# Side-chain edits in a nanobody against a bacterial protein

The target is a bacterial muconolactone isomerase domain-containing protein.

Target sequence: MALFFVRATVTPPAGMPARTLYEIWDREAQAALKAMEAGVIKGLWKVAGQRVVIGILDLPDGDAIDQAIASLPIMQEMGPSVSWEVLPVRPYENFAADLRKAVSGS

Starting nanobody, numbered sequentially along the chain: EVQLVESGGGLVQAGESLRLSCAASGSDYDLYYWGWYRQPPGKQREGVAAIILNVVAKYAESVKGRFAISKANAKNTVYLQMNSLRPEDTAVYYCKVLDGYGDYWGQGTQVTVSS

Here is the predicted structure of the unmutated complex.
Amino acid sequence: MALFFVRATVTPPAGMPARTLYEIWDREAQAALKAMEAGVIKGLWKVAGQRVVIGILDLPDGDAIDQAIASLPIMQEMGPSVSWEVLPVRPYENFAADLRKAVSGS
Amino acid sequence: EVQLVESGGGLVQAGESLRLSCAASGSDYDLYYWGWYRQPPGKQREGVAAIILNVVAKYAESVKGRFAISKANAKNTVYLQMNSLRPEDTAVYYCKVLDGYGDYWGQGTQVTVSS
């Protein structure tokens, strides 16, 4: 298992009614809440004032990341309108421990 | 409309195995949640195992290490492999799936484990 930072940017196509976007995103939000209950999503935040969602996923690898993204309702309904940034991340505590070892071992 | 066909229940002795199947059809959208629930006699329905976003399996503590959930994507079918069965696993087992528009439940299949 590994941690991944994700950023999803939603850019609705020109002419999409706001109600249509909200209905698609509501279905997506319910899937995301289910994934949070299951511990797949460790944290998820809607960026205030922007059509952007950021989060932390706990998944084994990049294959799992791509499969999870492909399973999302928003990707099935308006996938070309969603762009992703995905970064593997480490707990900061682990990095801090590495530093302590590096400076202590001379 | 999503339709679910469950199979694989039955009567077995303690320590034996069963494999449940649930085949889904009729969804316009990919299903993002595949789960098994059970209702023991005289008790409330409880979650047993699930696959979330088609990648992560989660289990109830009481079945970890004995049960395995899996999915055959090409067949649109979820399985529950139940090993080392115990009398307390006796229940009606239900399949549940989600497609973003609704919850869909199977009819249930009886599993009875004799001591």

All structures and outcomes here come from computed predictions, not from measured affinities.

1. The mutant p.Asp30Glu/p.Tyr33Lys has diminished predicted binding. In the parent, here the starting nanobody, Asp30 hydrogen-bonds through its backbone to target Gln76, and Tyr33 rests against target Lys34. The variant has no reliable pose. A lysine facing Lys34 may be repelled, but the two edits cannot be separated.

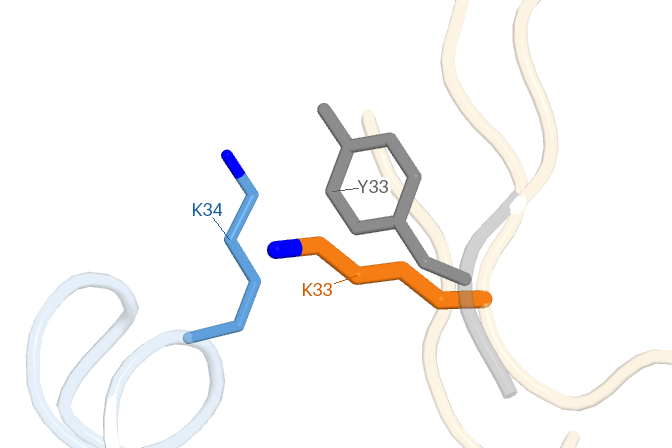
The p.Tyr33Lys edit near target Lys34, laid onto the parent's pose, with the old side chain gray, the new one orange and the target blue. Throughout, dashed lines are the polar contacts of just the one model drawn; the text follows the consensus of the predictions, so the two can differ.

2. The p.Val55Trp variant is predicted to be less able to bind the target. Val55, in the binder's CDR2 loop, sits against target Leu59 and Gln67. Tryptophan cannot be placed with confidence, and its large indole ring may not fit where a compact valine does.

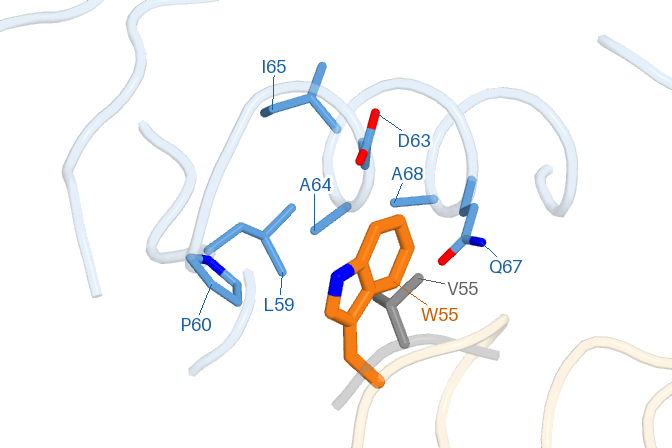
The p.Val55Trp edit laid onto the parent's pose, near target Leu59, Ala64, Gln67 and Ala68.

3. After p.Leu53Ile/p.Leu98Tyr, the binder is expected to bind more loosely. Its Leu53 nestles among target Ala35, Ala68, Ser71 and Leu72, with a backbone hydrogen bond to Ser71, while its Leu98 meets target Lys34. The new pose is uncertain. Either isoleucine's branch near the backbone or tyrosine's bulk could spoil the fit.

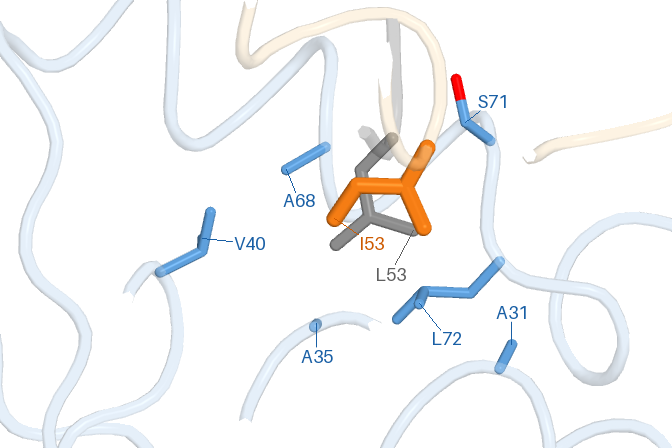
The p.Leu53Ile edit among target Ala35, Ala68, Ser71 and Leu72.

4. With p.Tyr33Ile/p.Gly100Glu, the nanobody is modelled as a poorer binder than the parent. The edits remove the ring lying on target Lys34 and add an acid in CDR3, where Gly100 only grazes target Arg27. Glutamate might pair with that arginine, but target Glu77 is also near, and no dependable pose emerges to show either effect.

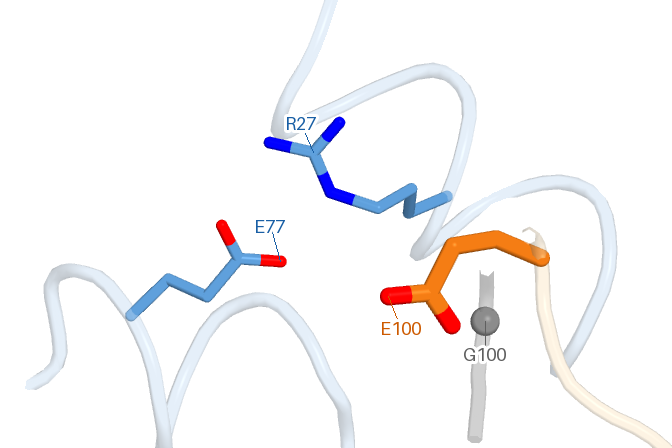
The p.Gly100Glu edit with target Arg27 and Glu77.

5. With p.Tyr101Trp in place, the binder is predicted to match the parent, which is kept. Binder Tyr101 lies against target Arg27 and hydrogen-bonds to it and to Glu77. Tryptophan keeps an aromatic face but lacks the hydroxyl. Its pose is too uncertain to show what replaces those contacts.

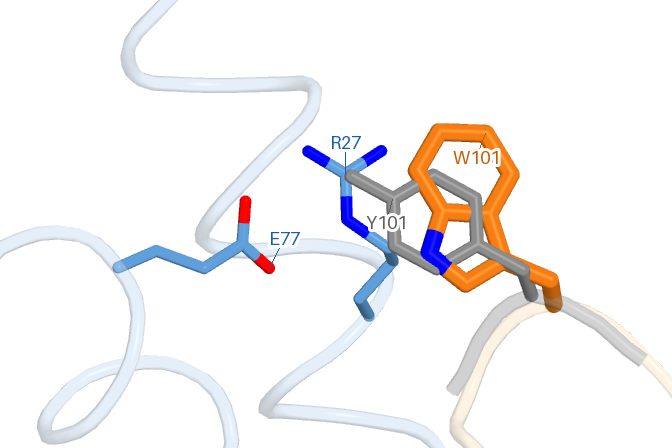
The p.Tyr101Trp edit with target Arg27 and Glu77.

6. The mutant p.Tyr32Phe/p.Asn54Asp has preserved predicted binding. Binder Tyr32 touches target Ala31 and Pro73, whereas Phe32 touches Gln30, Ala31 and Lys34. Asp54 keeps asparagine's hydrogen bond to target Ser71. Binder Tyr29 shifts from target Glu77 to Arg27, while the Asp30 bond to target Gln76 and the Ile52 contact with target Ala38 disappear. Gains and losses seem to balance, and the parent stays.

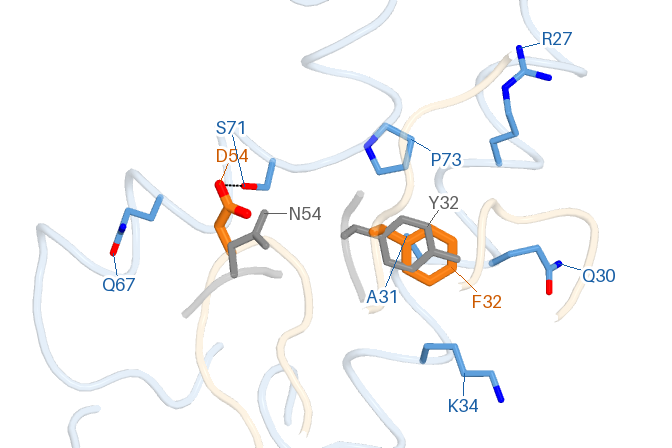
The p.Tyr32Phe/p.Asn54Asp edits with target Gln30, Ala31, Lys34, Ser71 and Pro73.

7. The p.Tyr101Asp variant is expected to be just as able to bind the target, and is not adopted. Aspartate gives up tyrosine's hydrogen bonds and only brushes target Arg27, which binder Tyr29 now contacts. Since both tryptophan and aspartate are tolerated, the contacts of Tyr101 probably contribute little or are easily replaced.

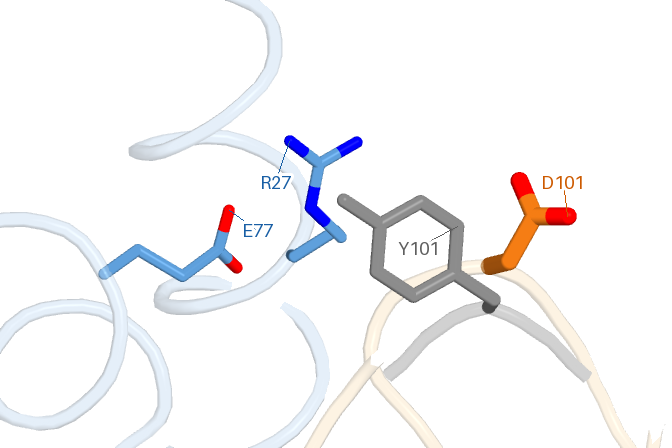
The p.Tyr101Asp edit with target Arg27 and Glu77.

8. After p.Asp30Asn, the binder is predicted to bind more tightly. This CDR1 residue keeps its packing and backbone hydrogen bond with target Gln76, and adds a hydrogen bond to the backbone of target Ser71. Unlike aspartate, asparagine can donate a hydrogen to a carbonyl oxygen, which may explain the gain. This variant becomes the parent.

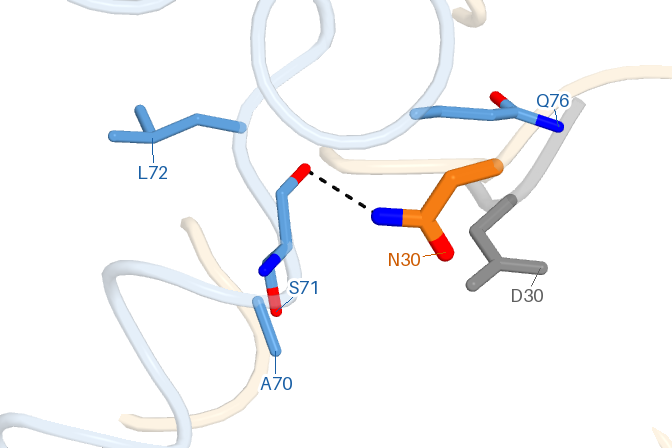
The p.Asp30Asn edit with target Ser71 and Gln76.

9. With p.Val56Asn, the nanobody is modelled as a far poorer binder than the parent. Binder Val56 makes a hydrophobic contact with Val40, in a target loop, and the variant has no trustworthy pose. Asparagine is similar in size but polar, so it would probably shed water here without finding a hydrogen-bond partner.

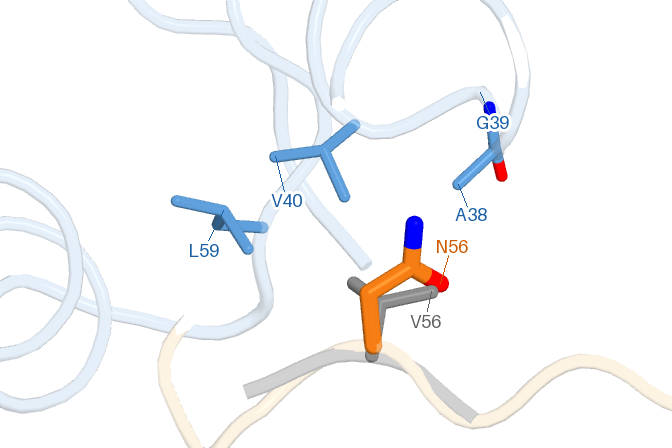
The p.Val56Asn edit laid onto the parent's pose, near target Ala38, Val40 and Leu59.

10. With p.Tyr32Phe/p.Val55Gly in place, the binder is predicted to fall far short of the parent, and its pose is unresolved. Its Tyr32 had met target Ala31 and Pro73, and its Val55 had covered Leu59, Gln67 and Ala68. Phe32 was tolerated in round 6, so suspicion falls on glycine, which removes a side chain and may loosen the loop, though it is not tested alone.

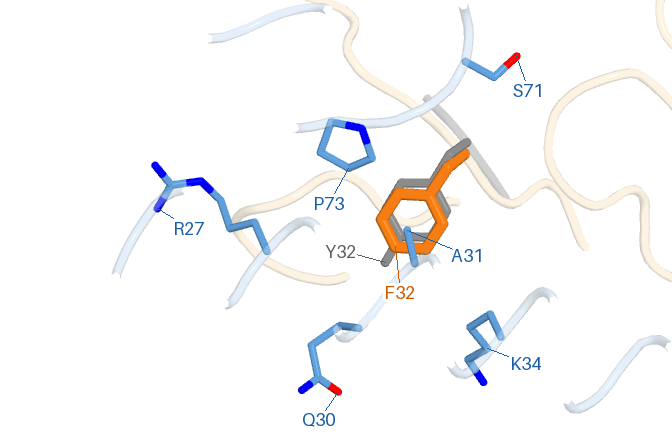
The p.Tyr32Phe edit laid onto the parent's pose, near target Ala31, Lys34 and Pro73.

11. The mutant p.Asp99Trp/p.Tyr101Arg has greatly enhanced predicted binding. Binder Asp99 had no lasting contact, but Trp99 spreads across target Arg27, Pro73, Gln76 and Glu77. Arg101 trades tyrosine's bonds to Arg27 and Glu77 for a salt bridge with target Asp26 and packing on Gln30. Binder Ile52 also picks up target Val40. Both the broad ring and the charge pair plausibly help, in unknown shares. The pair is carried forward.

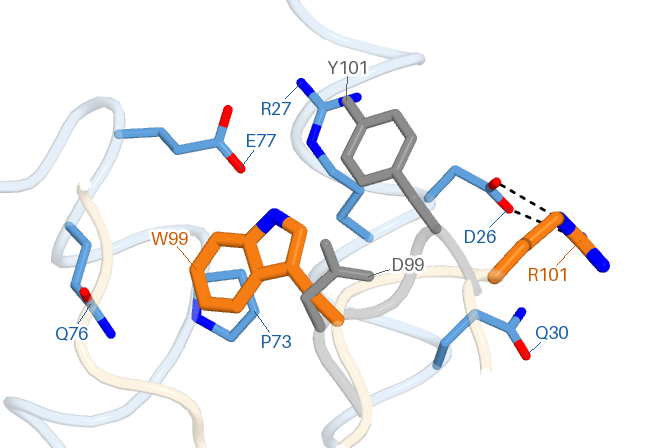
The p.Asp99Trp/p.Tyr101Arg edits with target Asp26, Arg27, Pro73 and Glu77, the old binder laid onto the new pose.

12. The p.Tyr29Arg/p.Gly100Tyr variant is predicted to be far less able to bind the target. Binder Tyr29 lay on target Gln76 and Glu77, but Arg29 hardly reaches Gln76. Tyr100 contacts target Pro73 and Glu77, while binder Trp99 loses Arg27 and Pro73, and Ile52 loses Val40. The new ring may compete with Trp99 for one surface, and contacts gained by binder Tyr32, Val55 and Lys58 do not appear to compensate.

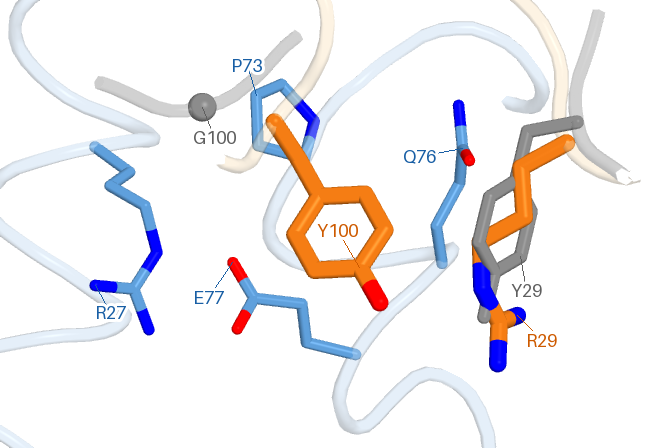
The p.Tyr29Arg/p.Gly100Tyr edits with target Arg27, Pro73, Gln76 and Glu77, the old binder laid onto the new pose.

13. After p.Asp28Ser/p.Asp103Glu, the binder is expected to bind more tightly. Neither position, in CDR1 and CDR3 respectively, touches the target consistently before or after, so the contacts do not explain the gain. An effect on loop shape or charge is possible. Both edits pass into the new parent.

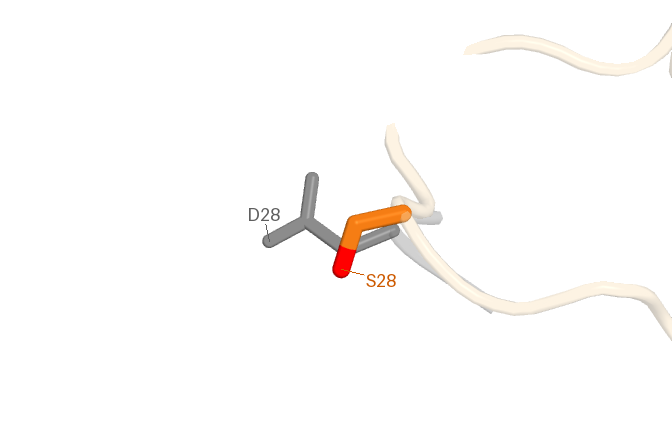
The p.Asp28Ser edit, with no target residue close enough to draw.

14. With p.Tyr33Glu/p.Val56Ser, the nanobody is modelled as a far poorer binder than the parent, and no convincing pose is found. The edits remove binder Tyr33 from target Lys34 and binder Val56 from target Val40. Glutamate could attract the lysine, but any such benefit is outweighed. As in round 9, a polar residue at binder position 56 may be costly enough by itself.

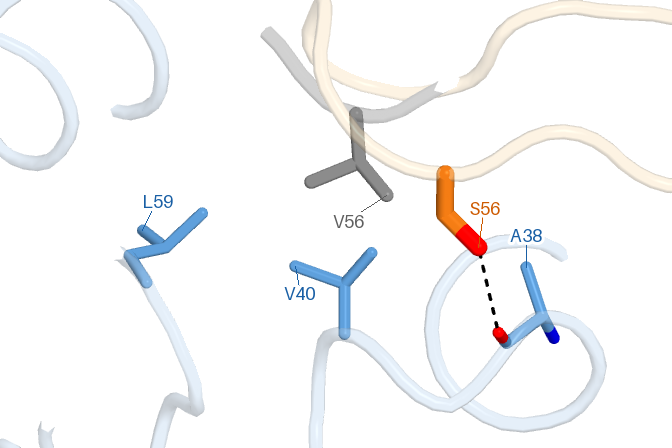
The p.Val56Ser edit with target Ala38, Val40 and Leu59.

15. With p.Tyr29Thr/p.Val55Ser in place, the binder is predicted to underperform the parent by a wide margin. Thr29 only skims target Gln76, where tyrosine covered Gln76 and Glu77. Ser55 makes glancing contacts in place of valine's packing on target Ala64, Gln67 and Ala68. Binder Trp99 also loses target Arg27, Pro73 and Gln76. It loses contacts in both variants lacking Tyr29, hinting that this tyrosine supports it.

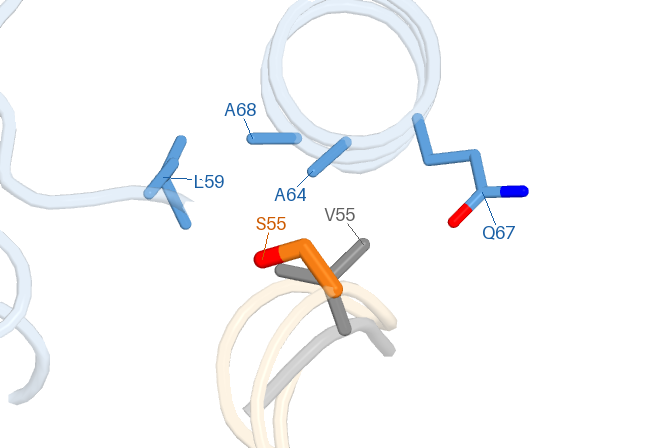
The p.Val55Ser edit with target Leu59, Ala64, Gln67 and Ala68.

16. The mutant p.Asn30Asp/p.Asn54Met has diminished predicted binding. Binder position 30 keeps its backbone bond to target Gln76, the only contact Asn30 shows in this parent. Met54 forfeits asparagine's hydrogen bonds to target Ser71 and, through the backbone, Gln67, and binder Val55 leaves target Ala68. Losing polar contacts probably hurts, but reversing the edit from round 8 may also contribute.

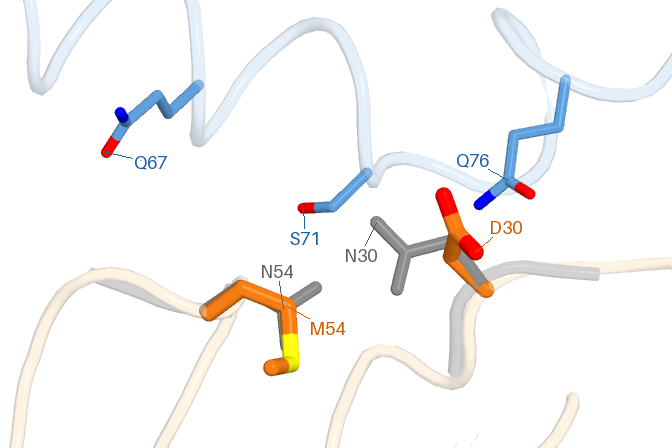
The p.Asn30Asp/p.Asn54Met edits with target Gln67, Ser71 and Gln76.

17. The p.Leu98Phe variant is expected to be less able to bind the target. Phenylalanine still meets target Lys34, but binder Tyr33 no longer does. An unfavorable approach between binder Lys96 and Lys34 also disappears, without a net benefit. The larger ring may crowd this spot, as Tyr98 may have done in round 3.

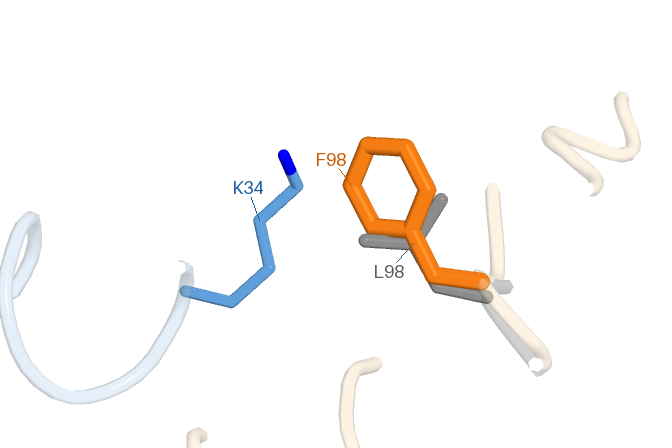
The p.Leu98Phe edit with target Lys34.

18. After p.Val56Ile, the binder is predicted to bind as before. Isoleucine keeps the contact with target Val40 and extends to Leu59. Together with the asparagine and serine variants, this suggests that hydrophobic character matters here more than extra reach. The parent keeps valine.

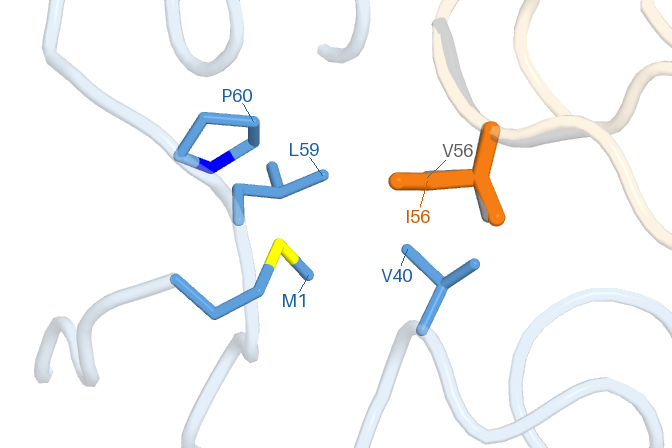
The p.Val56Ile edit with target Val40 and Leu59.

The best design is the one from round 13, carrying p.Asp28Ser/p.Asp30Asn/p.Asp99Trp/p.Tyr101Arg/p.Asp103Glu. Its interface is modelled with confidence, and it is predicted to bind far better than the starting nanobody.

Final sequence: EVQLVESGGGLVQAGESLRLSCAASGSSYNLYYWGWYRQPPGKQREGVAAIILNVVAKYAESVKGRFAISKANAKNTVYLQMNSLRPEDTAVYYCKVLWGRGEYWGQGTQVTVSS

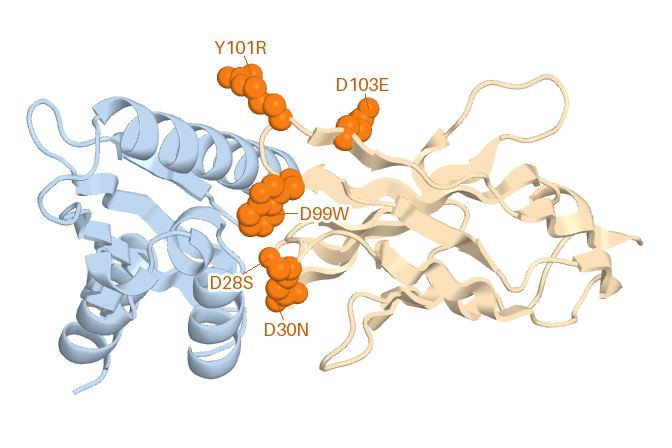
The final complex, with the target pale blue, the binder pale orange and side chains that differ from the start shown as orange spheres.

For this largely helical target surface, the predictions favor aliphatic side chains in CDR2. Binder Ile52 and Leu53 cover the patch around target Ala35, Val55 fits against Ala64, Gln67 and Ala68, and valine or isoleucine at position 56 meets Val40. Between them, binder position 54 seems to suit a small hydrogen-bonding residue facing target Ser71.

In CDR3, the predictions favor Trp99 over target Arg27, Pro73, Gln76 and Glu77, together with Arg101 near target Asp26 and an unchanged Gly100. In CDR1 they favor asparagine over aspartate at position 30, and keeping Tyr29 and Tyr33, although these tyrosines are only ever replaced alongside other edits. Ser28 and Glu103 are favored as a pair, for no visible reason.

The predictions argue against polar residues at binder position 56, tryptophan at 55 and aromatic rings at 98, beside target Lys34. Less certainly, they also discourage shrinking position 55 or enlarging position 100.